Side-chain changes in a nanobody against a DUF971 protein

An arginine projects from a helix of the DUF971 domain-containing protein of Verrucomicrobiaceae, with a methionine and an alanine close by. Its long stem and charged tip offer a binder two kinds of chemistry in one side chain. This protein is the target, and the binder is a nanobody (VHH).

Target sequence: MIHAPCMASAFAQATVIGNELAIAFADGEELYLPLPMLRRACPCASCQGEPDALGRVVKPVVELGPRAFDLVKIDPIGGYALQFGWGDGHATGLYSFDYLRQLSLLGE

Starting nanobody: QLQLVESGGGLVQAGGSLRLSCTASGSADYMGWFRQGPGKEREFVAYIFRIDDYTYYADSVKGRFTISRDNAKNTLYLQMNSLKSEDTAVYYCAAFNLYYSGKTVWGKGTRVTVSS

This is the structural model for those sequences.
Amino acid sequence: MIHAPCMASAFAQATVIGNELAIAFADGEELYLPLPMLRRACPCASCQGEPDALGRVVKPVVELGPRAFDLVKIDPIGGYALQFGWGDGHATGLYSFDYLRQLSLLGE
Amino acid sequence: QLQLVESGGGLVQAGGSLRLSCTASGSADYMGWFRQGPGKEREFVAYIFRIDDYTYYADSVKGRFTISRDNAKNTLYLQMNSLKSEDTAVYYCAAFNLYYSGKTVWGKGTRVTVSS
Repeated sequence: MIHAPCMASAFAQATVIGNELAIAFADGEELYLPLPMLRRACPCASCQGEPDALGRVVKPVVELGPRAFDLVKIDPIGGYALQFGWGDGHATGLYSFDYLRQLSLLGE
Repeated sequence: QLQLVESGGGLVQAGGSLRLSCTASGSADYMGWFRQGPGKEREFVAYIFRIDDYTYYADSVKGRFTISRDNAKNTLYLQMNSLKSEDTAVYYCAAFNLYYSGKTVWGKGTRVTVSS
């Protein structure tokens, strides 16, 4: 019987392996996330829009060329998130580790 | 709150086809289908991104299932062809929108039974 709670573990490292980002946590948890999925799921306002004064979210038009999927920089932020730099210059998304875990369900 | 309602489930013979629908109360950043078979854990089936309509499929359904959406109706579809008994499951629509919850939202499911 497993009754110890699952706790979010500290981020240990992230690296690109082929077309995927591998994320490791201190407790041995690993996530594998395809780079094209990460780019398509960028949470920033430029990619997903933000609410207007009426609470409506108007989705922006986003064009994704081939370089949009090249991950060129990974910046850990405050122990809770990663910020990615992409080959097309896009770098405005802040991906919390909780969000990254949710995204990993899409590829399982 | 983003609300999801699935429909289109039913009983179908092996080799047959069925089309599932999921109507969302608002737009979503990505949407998809998951399923849970008898005595099994919920598993990924397919998803589609709003930004460019890019699609992903589980290996078990590639070539047989097609995910699509109608943005004007906020409706997600799953066309299931060449159905097999192992496709028997409750099928769940799932959606994510950063501004509604920041978490995946699930429908209540629609049952698909494939008889031999």

All structures and effects on binding are computed, and none has been tested by experiment. Numbering runs sequentially along each chain and follows no antibody scheme. Every change is made in the binder, and each design is built on and compared with the incumbent, the best design so far.

Once Arg50→Glu/Asn97→Thr/Lys103→Arg is introduced, the predicted interaction with the target weakens. The changes reverse a charge in CDR2, the second binding loop, and alter two polar residues in CDR3, the third. Neither this design nor the start can be placed reliably on the target, so contacts cannot explain the loss.

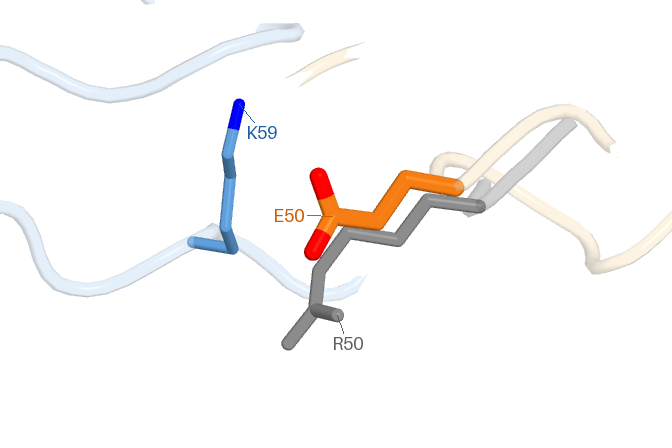
Arg50→Glu near target Lys59, with the old side chain gray, the new one orange and the target's residues blue, as in all close-ups. Dashes in these pictures mark polar contacts in a single prediction; the text goes by what most predictions agree on, which may be fewer bonds.

It seems from the models that Ser27→Thr/Tyr56→Phe/Tyr99→Ser is unfavorable to binding. CDR1 gains a methyl group, the end of CDR2 loses a hydroxyl, and CDR3 loses a ring. The binder's placement remains uncertain, and the three effects cannot be separated.

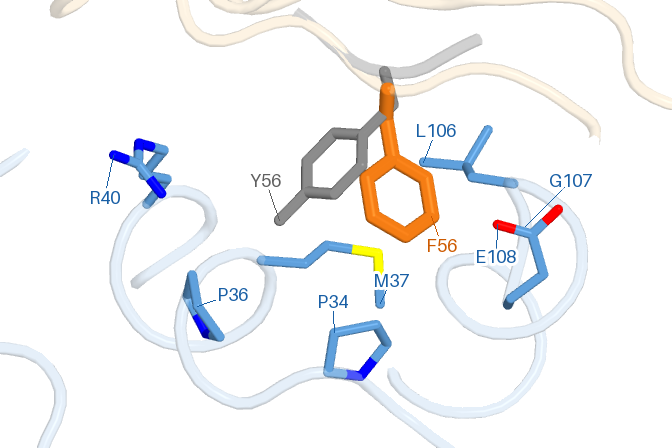
Tyr56→Phe among target residues including Pro36, Met37, Arg40 and Leu106.

Against the target, Asp52→Glu makes for a worse predicted binder. This CDR2 side chain keeps its negative charge and grows by one methylene, but there are no dependable contacts to show why length matters.

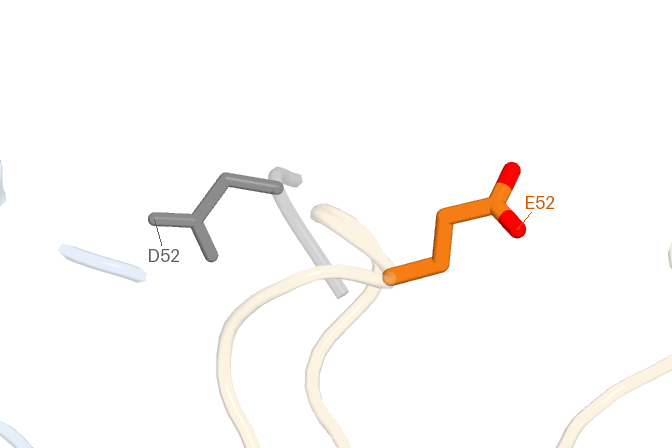
Asp52→Glu, with the old binder laid onto the new pose and no target residue close enough to draw.

With Asp52→Gln/Tyr54→Glu/Gly102→His in place, the modeled interaction weakens. A negative charge moves along CDR2, displacing a ring, while CDR3 gives up a flexible glycine. The complex is too poorly defined to assign a cause.

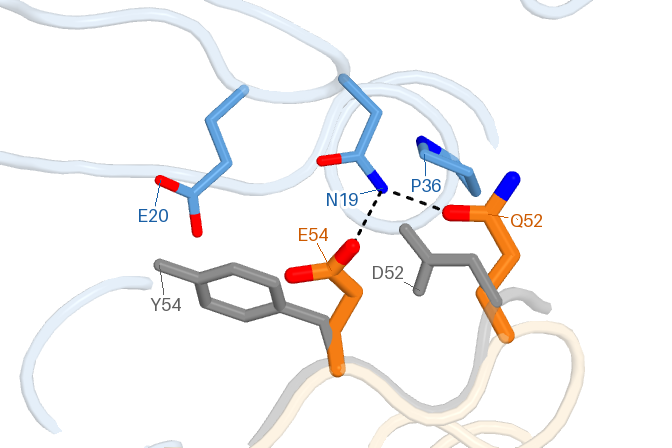
Asp52→Gln/Tyr54→Glu near target Asn19, Glu20 and Pro36, with the old binder laid onto the new pose.

Tyr54→Asp, placed alone in the incumbent, appears unfavorable to predicted binding. An acid may be a poor substitute for this CDR2 ring, although no trustworthy contacts support the inference.

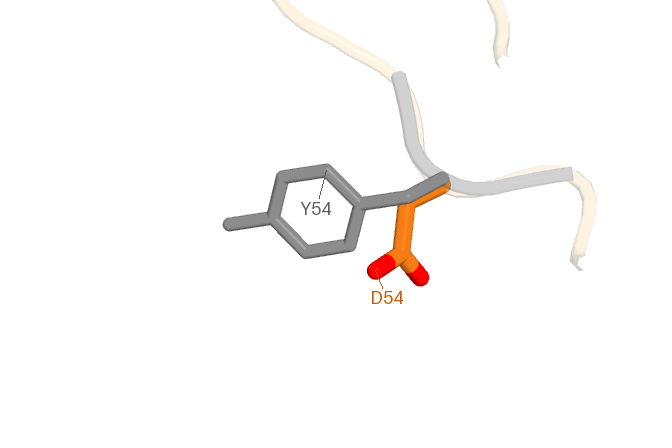
Tyr54→Asp, with the old binder superposed on the new pose and no target residue within drawing range.

Tyr30→Phe is predicted to make a worse binder. This CDR1 residue loses its hydroxyl and keeps its bulky ring. The binder still has no settled position on the target, leaving the loss unexplained.

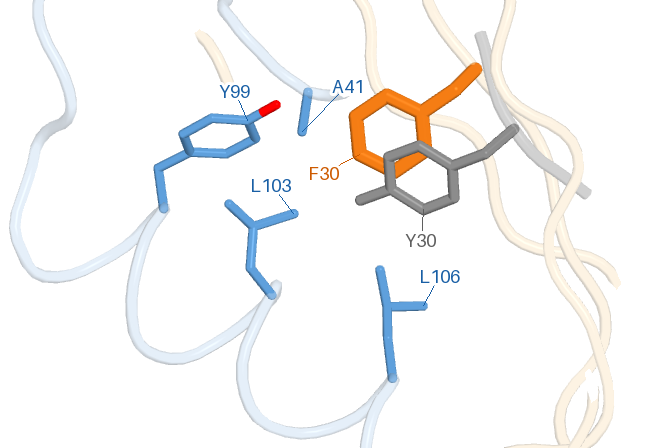
Tyr30→Phe near target Ala41, Tyr99, Leu103 and Leu106.

Once Thr104→Ser is introduced, the computed interaction weakens. Serine retains the hydroxyl near the end of CDR3 but lacks the branching that favors an extended backbone. The uncertain complex cannot show whether that is the cause.

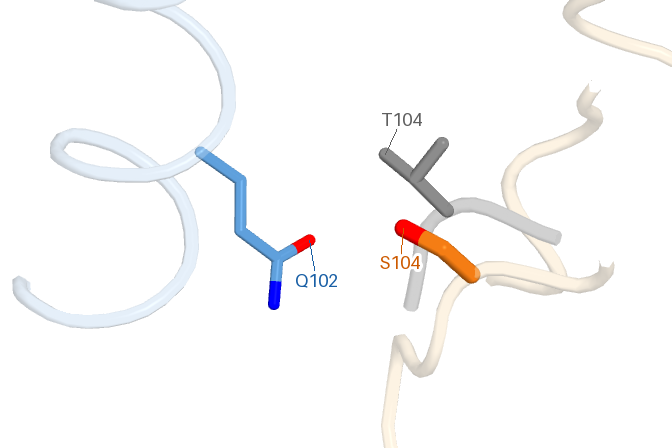
Thr104→Ser beside target Gln102.

It seems that Arg50→Asp/Asp52→Trp/Tyr54→Glu is unfavorable to modeled binding. CDR2 becomes more negative and carries its aromatic bulk in a different place. No reliable geometry emerges, and no single change can be blamed.

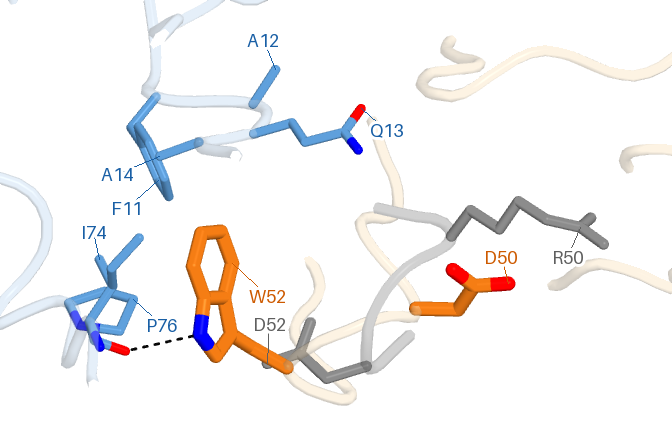
Arg50→Asp/Asp52→Trp near target residues including Phe11, Gln13, Ile74 and Pro76, with the old binder laid onto the new pose.

Against the target, Gly102→Asn makes for an essentially unchanged binder in the prediction. CDR3 appears to tolerate a small polar side chain here, though its contacts are unresolved. The starting design remains the incumbent.

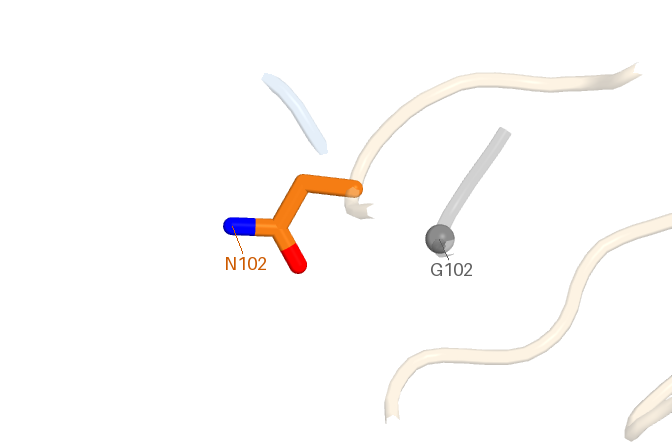
Gly102→Asn, with no target residue near enough to draw.

When Tyr30→Ser is introduced, the predicted interaction strengthens, and this design becomes the incumbent. The binder now takes a well-defined position, yet its Ser30 makes no consistent contact with the target. A plausible reading is that the ring obstructed a good fit, which agrees with the failure of the similarly bulky phenylalanine to help.

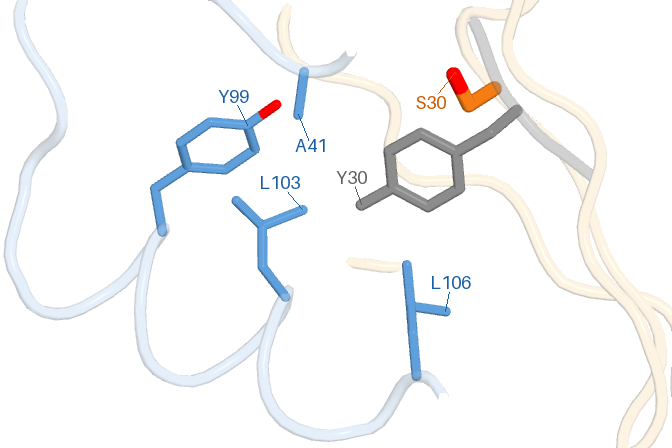
Tyr30→Ser near target Ala41, Tyr99, Leu103 and Leu106.

The models suggest that Arg50→Thr is unfavorable to binding. In the incumbent, Arg50 lies against target Val57 and hydrogen bonds to its backbone, while its own backbone bonds to target Lys59. With threonine the placement becomes uncertain, perhaps because a short, branched side chain cannot reach as far. Arginine stays.

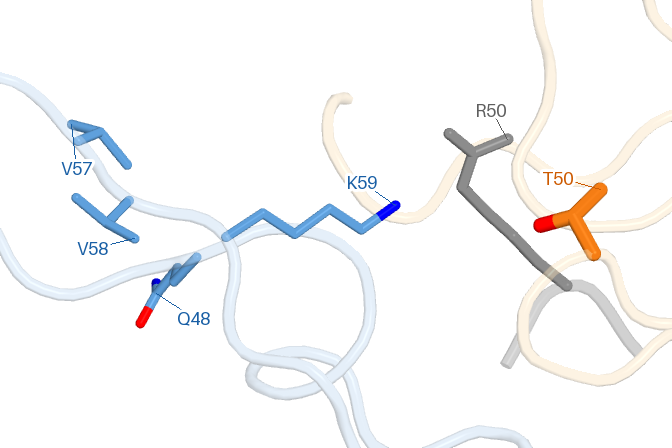
Arg50→Thr near target Gln48, Val57, Val58 and Lys59.

Phe96→Ile makes for a better predicted binder and is carried forward. At the start of CDR3, phenylalanine rests against target Gln102, Leu103 and Leu106. Isoleucine keeps the first two and exchanges Leu106 for target Tyr99. Both side chains are nonpolar, so the gain probably comes from shape, with the compact branch fitting this helical face better than a flat ring.

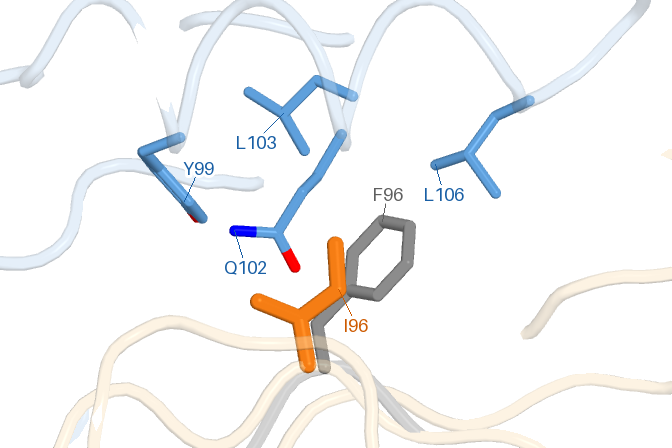
Phe96→Ile beside target Tyr99, Gln102, Leu103 and Leu106.

Once Leu98→Phe is introduced, the predicted interaction persists almost unaltered. Either side chain at this CDR3 position touches target Pro43, Gln48 and Tyr99, so the ring finds no new partner. Elsewhere, binder Arg50 loses a hydrogen bond to the backbone of target Gln48. The incumbent keeps its leucine.

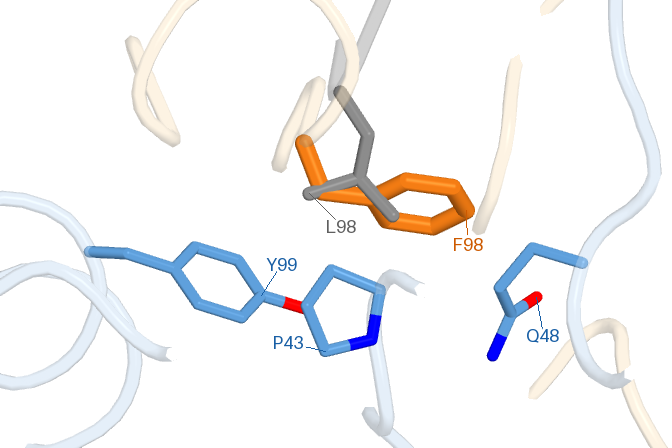
Leu98→Phe beside target Pro43, Gln48 and Tyr99.

It seems that Tyr47→Asp is strongly unfavorable to predicted binding. The tyrosine, in the framework just before CDR2, leans on target Leu106, whereas the aspartate design has no dependable placement. A short, charged side chain is a poor partner for leucine and is costly to withdraw from water, which may explain the large loss.

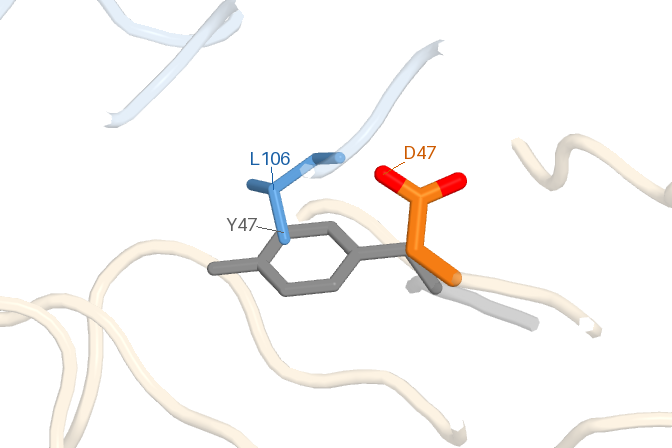
Tyr47→Asp beside target Leu106.

Against the target, Asn97→Thr makes for a better modeled binder, which becomes the incumbent. Neither residue contacts the target consistently, so the effect is probably indirect, perhaps through the shape of CDR3. Binder Trp106 gains a contact with target Leu105, while binder Ser27 loses its hydrogen bond to the backbone of target Val57. The same change was part of the first, unsuccessful design, a reminder that a group's result does not judge each member.

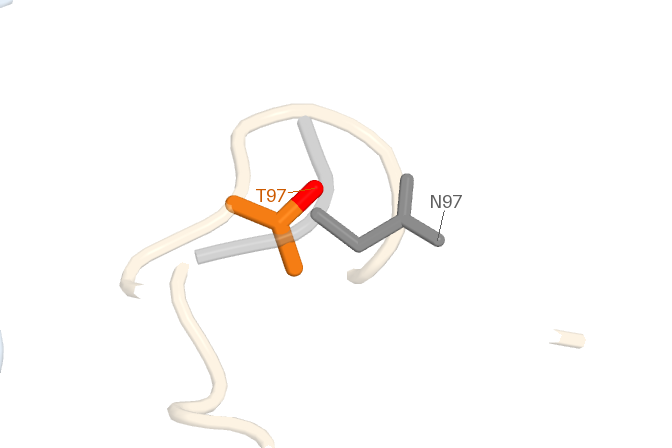
Asn97→Thr, with no target residue close enough to draw.

With Phe49→Met in place, the computed interaction weakens. The ring in CDR2 touches target Met37, Arg40, Ala41 and Leu106, spanning two helices, whereas methionine retains only Arg40 and Ala41. Contacts also disappear between binder Asp52 and target Leu64, and between binder Tyr99 and target Val57. A slender, flexible chain apparently cannot fill this broad patch.

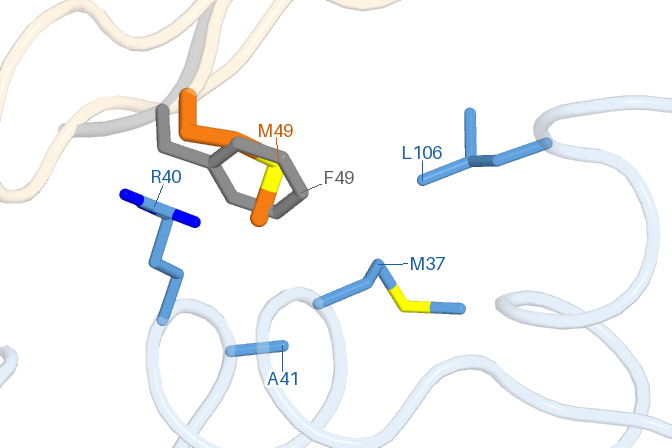
Phe49→Met among target Met37, Arg40, Ala41 and Leu106.

Asp29→Asn/Thr97→Arg/Leu98→Phe appears favorable to predicted binding, and all three changes are kept. Where binder Asp29 had no lasting contact, Asn29 hydrogen bonds to both the backbone and the side chain of target Gln48. An amide can donate hydrogen bonds as a carboxylate cannot, which may suit this spot. Binder Arg97 only grazes target Tyr99, where threonine had no regular partner.

Leu98 in the preceding incumbent touches just target Pro43 and Gln48, and Phe98 adds target Tyr99, while the binder's own Tyr99 loses contact with target Val57. The new hydrogen bonds are an attractive explanation, since Leu98→Phe alone was neutral earlier, but the background differs and none of the three can take sole credit.

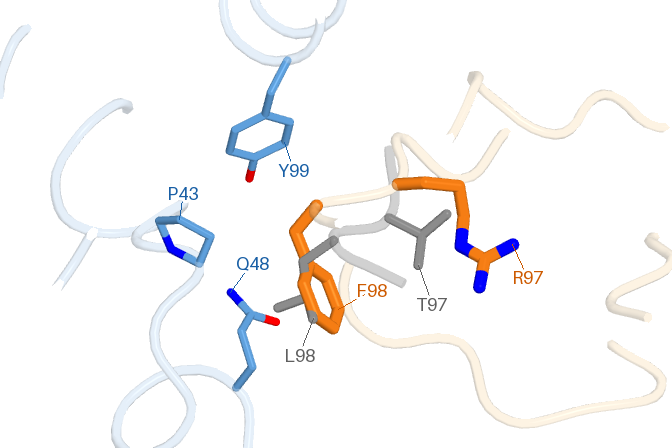
Thr97→Arg/Leu98→Phe near target Pro43, Gln48 and Tyr99.

Phe49→Leu makes for a far worse predicted binder. The incumbent's ring still meets target Met37, Arg40, Ala41 and Leu106, and with leucine the binder can no longer be placed reliably. Together with the methionine result, this suggests that nonpolar character is insufficient here without the breadth of a ring.

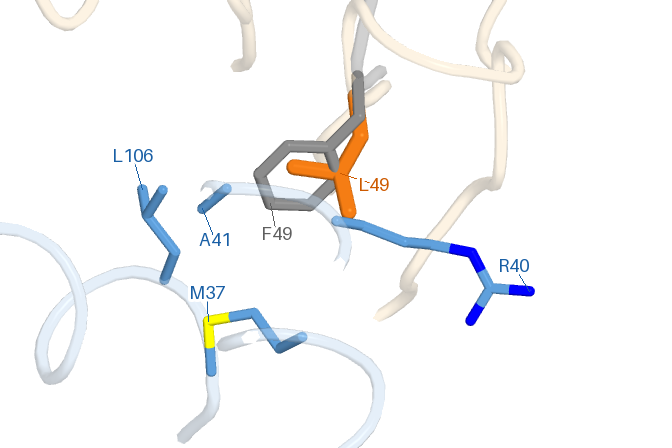
Phe49→Leu among target Met37, Arg40, Ala41 and Leu106.

The best design overall differs from the start by Asp29→Asn/Tyr30→Ser/Phe96→Ile/Asn97→Arg/Leu98→Phe. It is predicted to bind far better, and its modeled interface is well defined.

Final sequence: QLQLVESGGGLVQAGGSLRLSCTASGSANSMGWFRQGPGKEREFVAYIFRIDDYTYYADSVKGRFTISRDNAKNTLYLQMNSLKSEDTAVYYCAAIRFYYSGKTVWGKGTRVTVSS

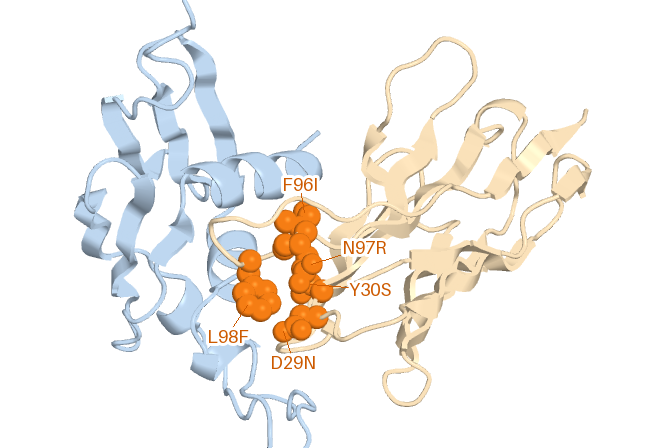
The whole final complex, with the target pale blue, the binder pale orange and the side chains that differ from the start as orange spheres.

The predictions favor a binder that meets both the stem and the charge of target Arg40. Binder Phe49, Ile51 and Tyr54 pack around it, Asp52 forms a salt bridge with it, and Tyr56 hydrogen bonds to it and to the backbone of target Met37.

Along the target's last helix, the models favor mostly nonpolar cover. Binder Phe44 and Tyr47 meet target Leu106, binder Phe34 and Trp106 meet target Leu105, and the branched Ile96 reaches target Tyr99, Gln102, Leu103 and, in the final complex, Leu106. Binder Phe98 covers target Pro43, Gln48 and Tyr99. The glutamines also take hydrogen-bonding partners, binder Asn29 for target Gln48 and binder Thr104 for target Gln102.

The predictions also favor a small residue at binder position 30 and arginine over threonine at 50, although Arg50 is not among the final contacts. They argue against a ring at 30, a longer acid at 52, an acid at 54 and serine at 104. Above all, they favor keeping the aromatic side chains at 47 and 49, where aspartate and leucine, respectively, bring the largest predicted losses.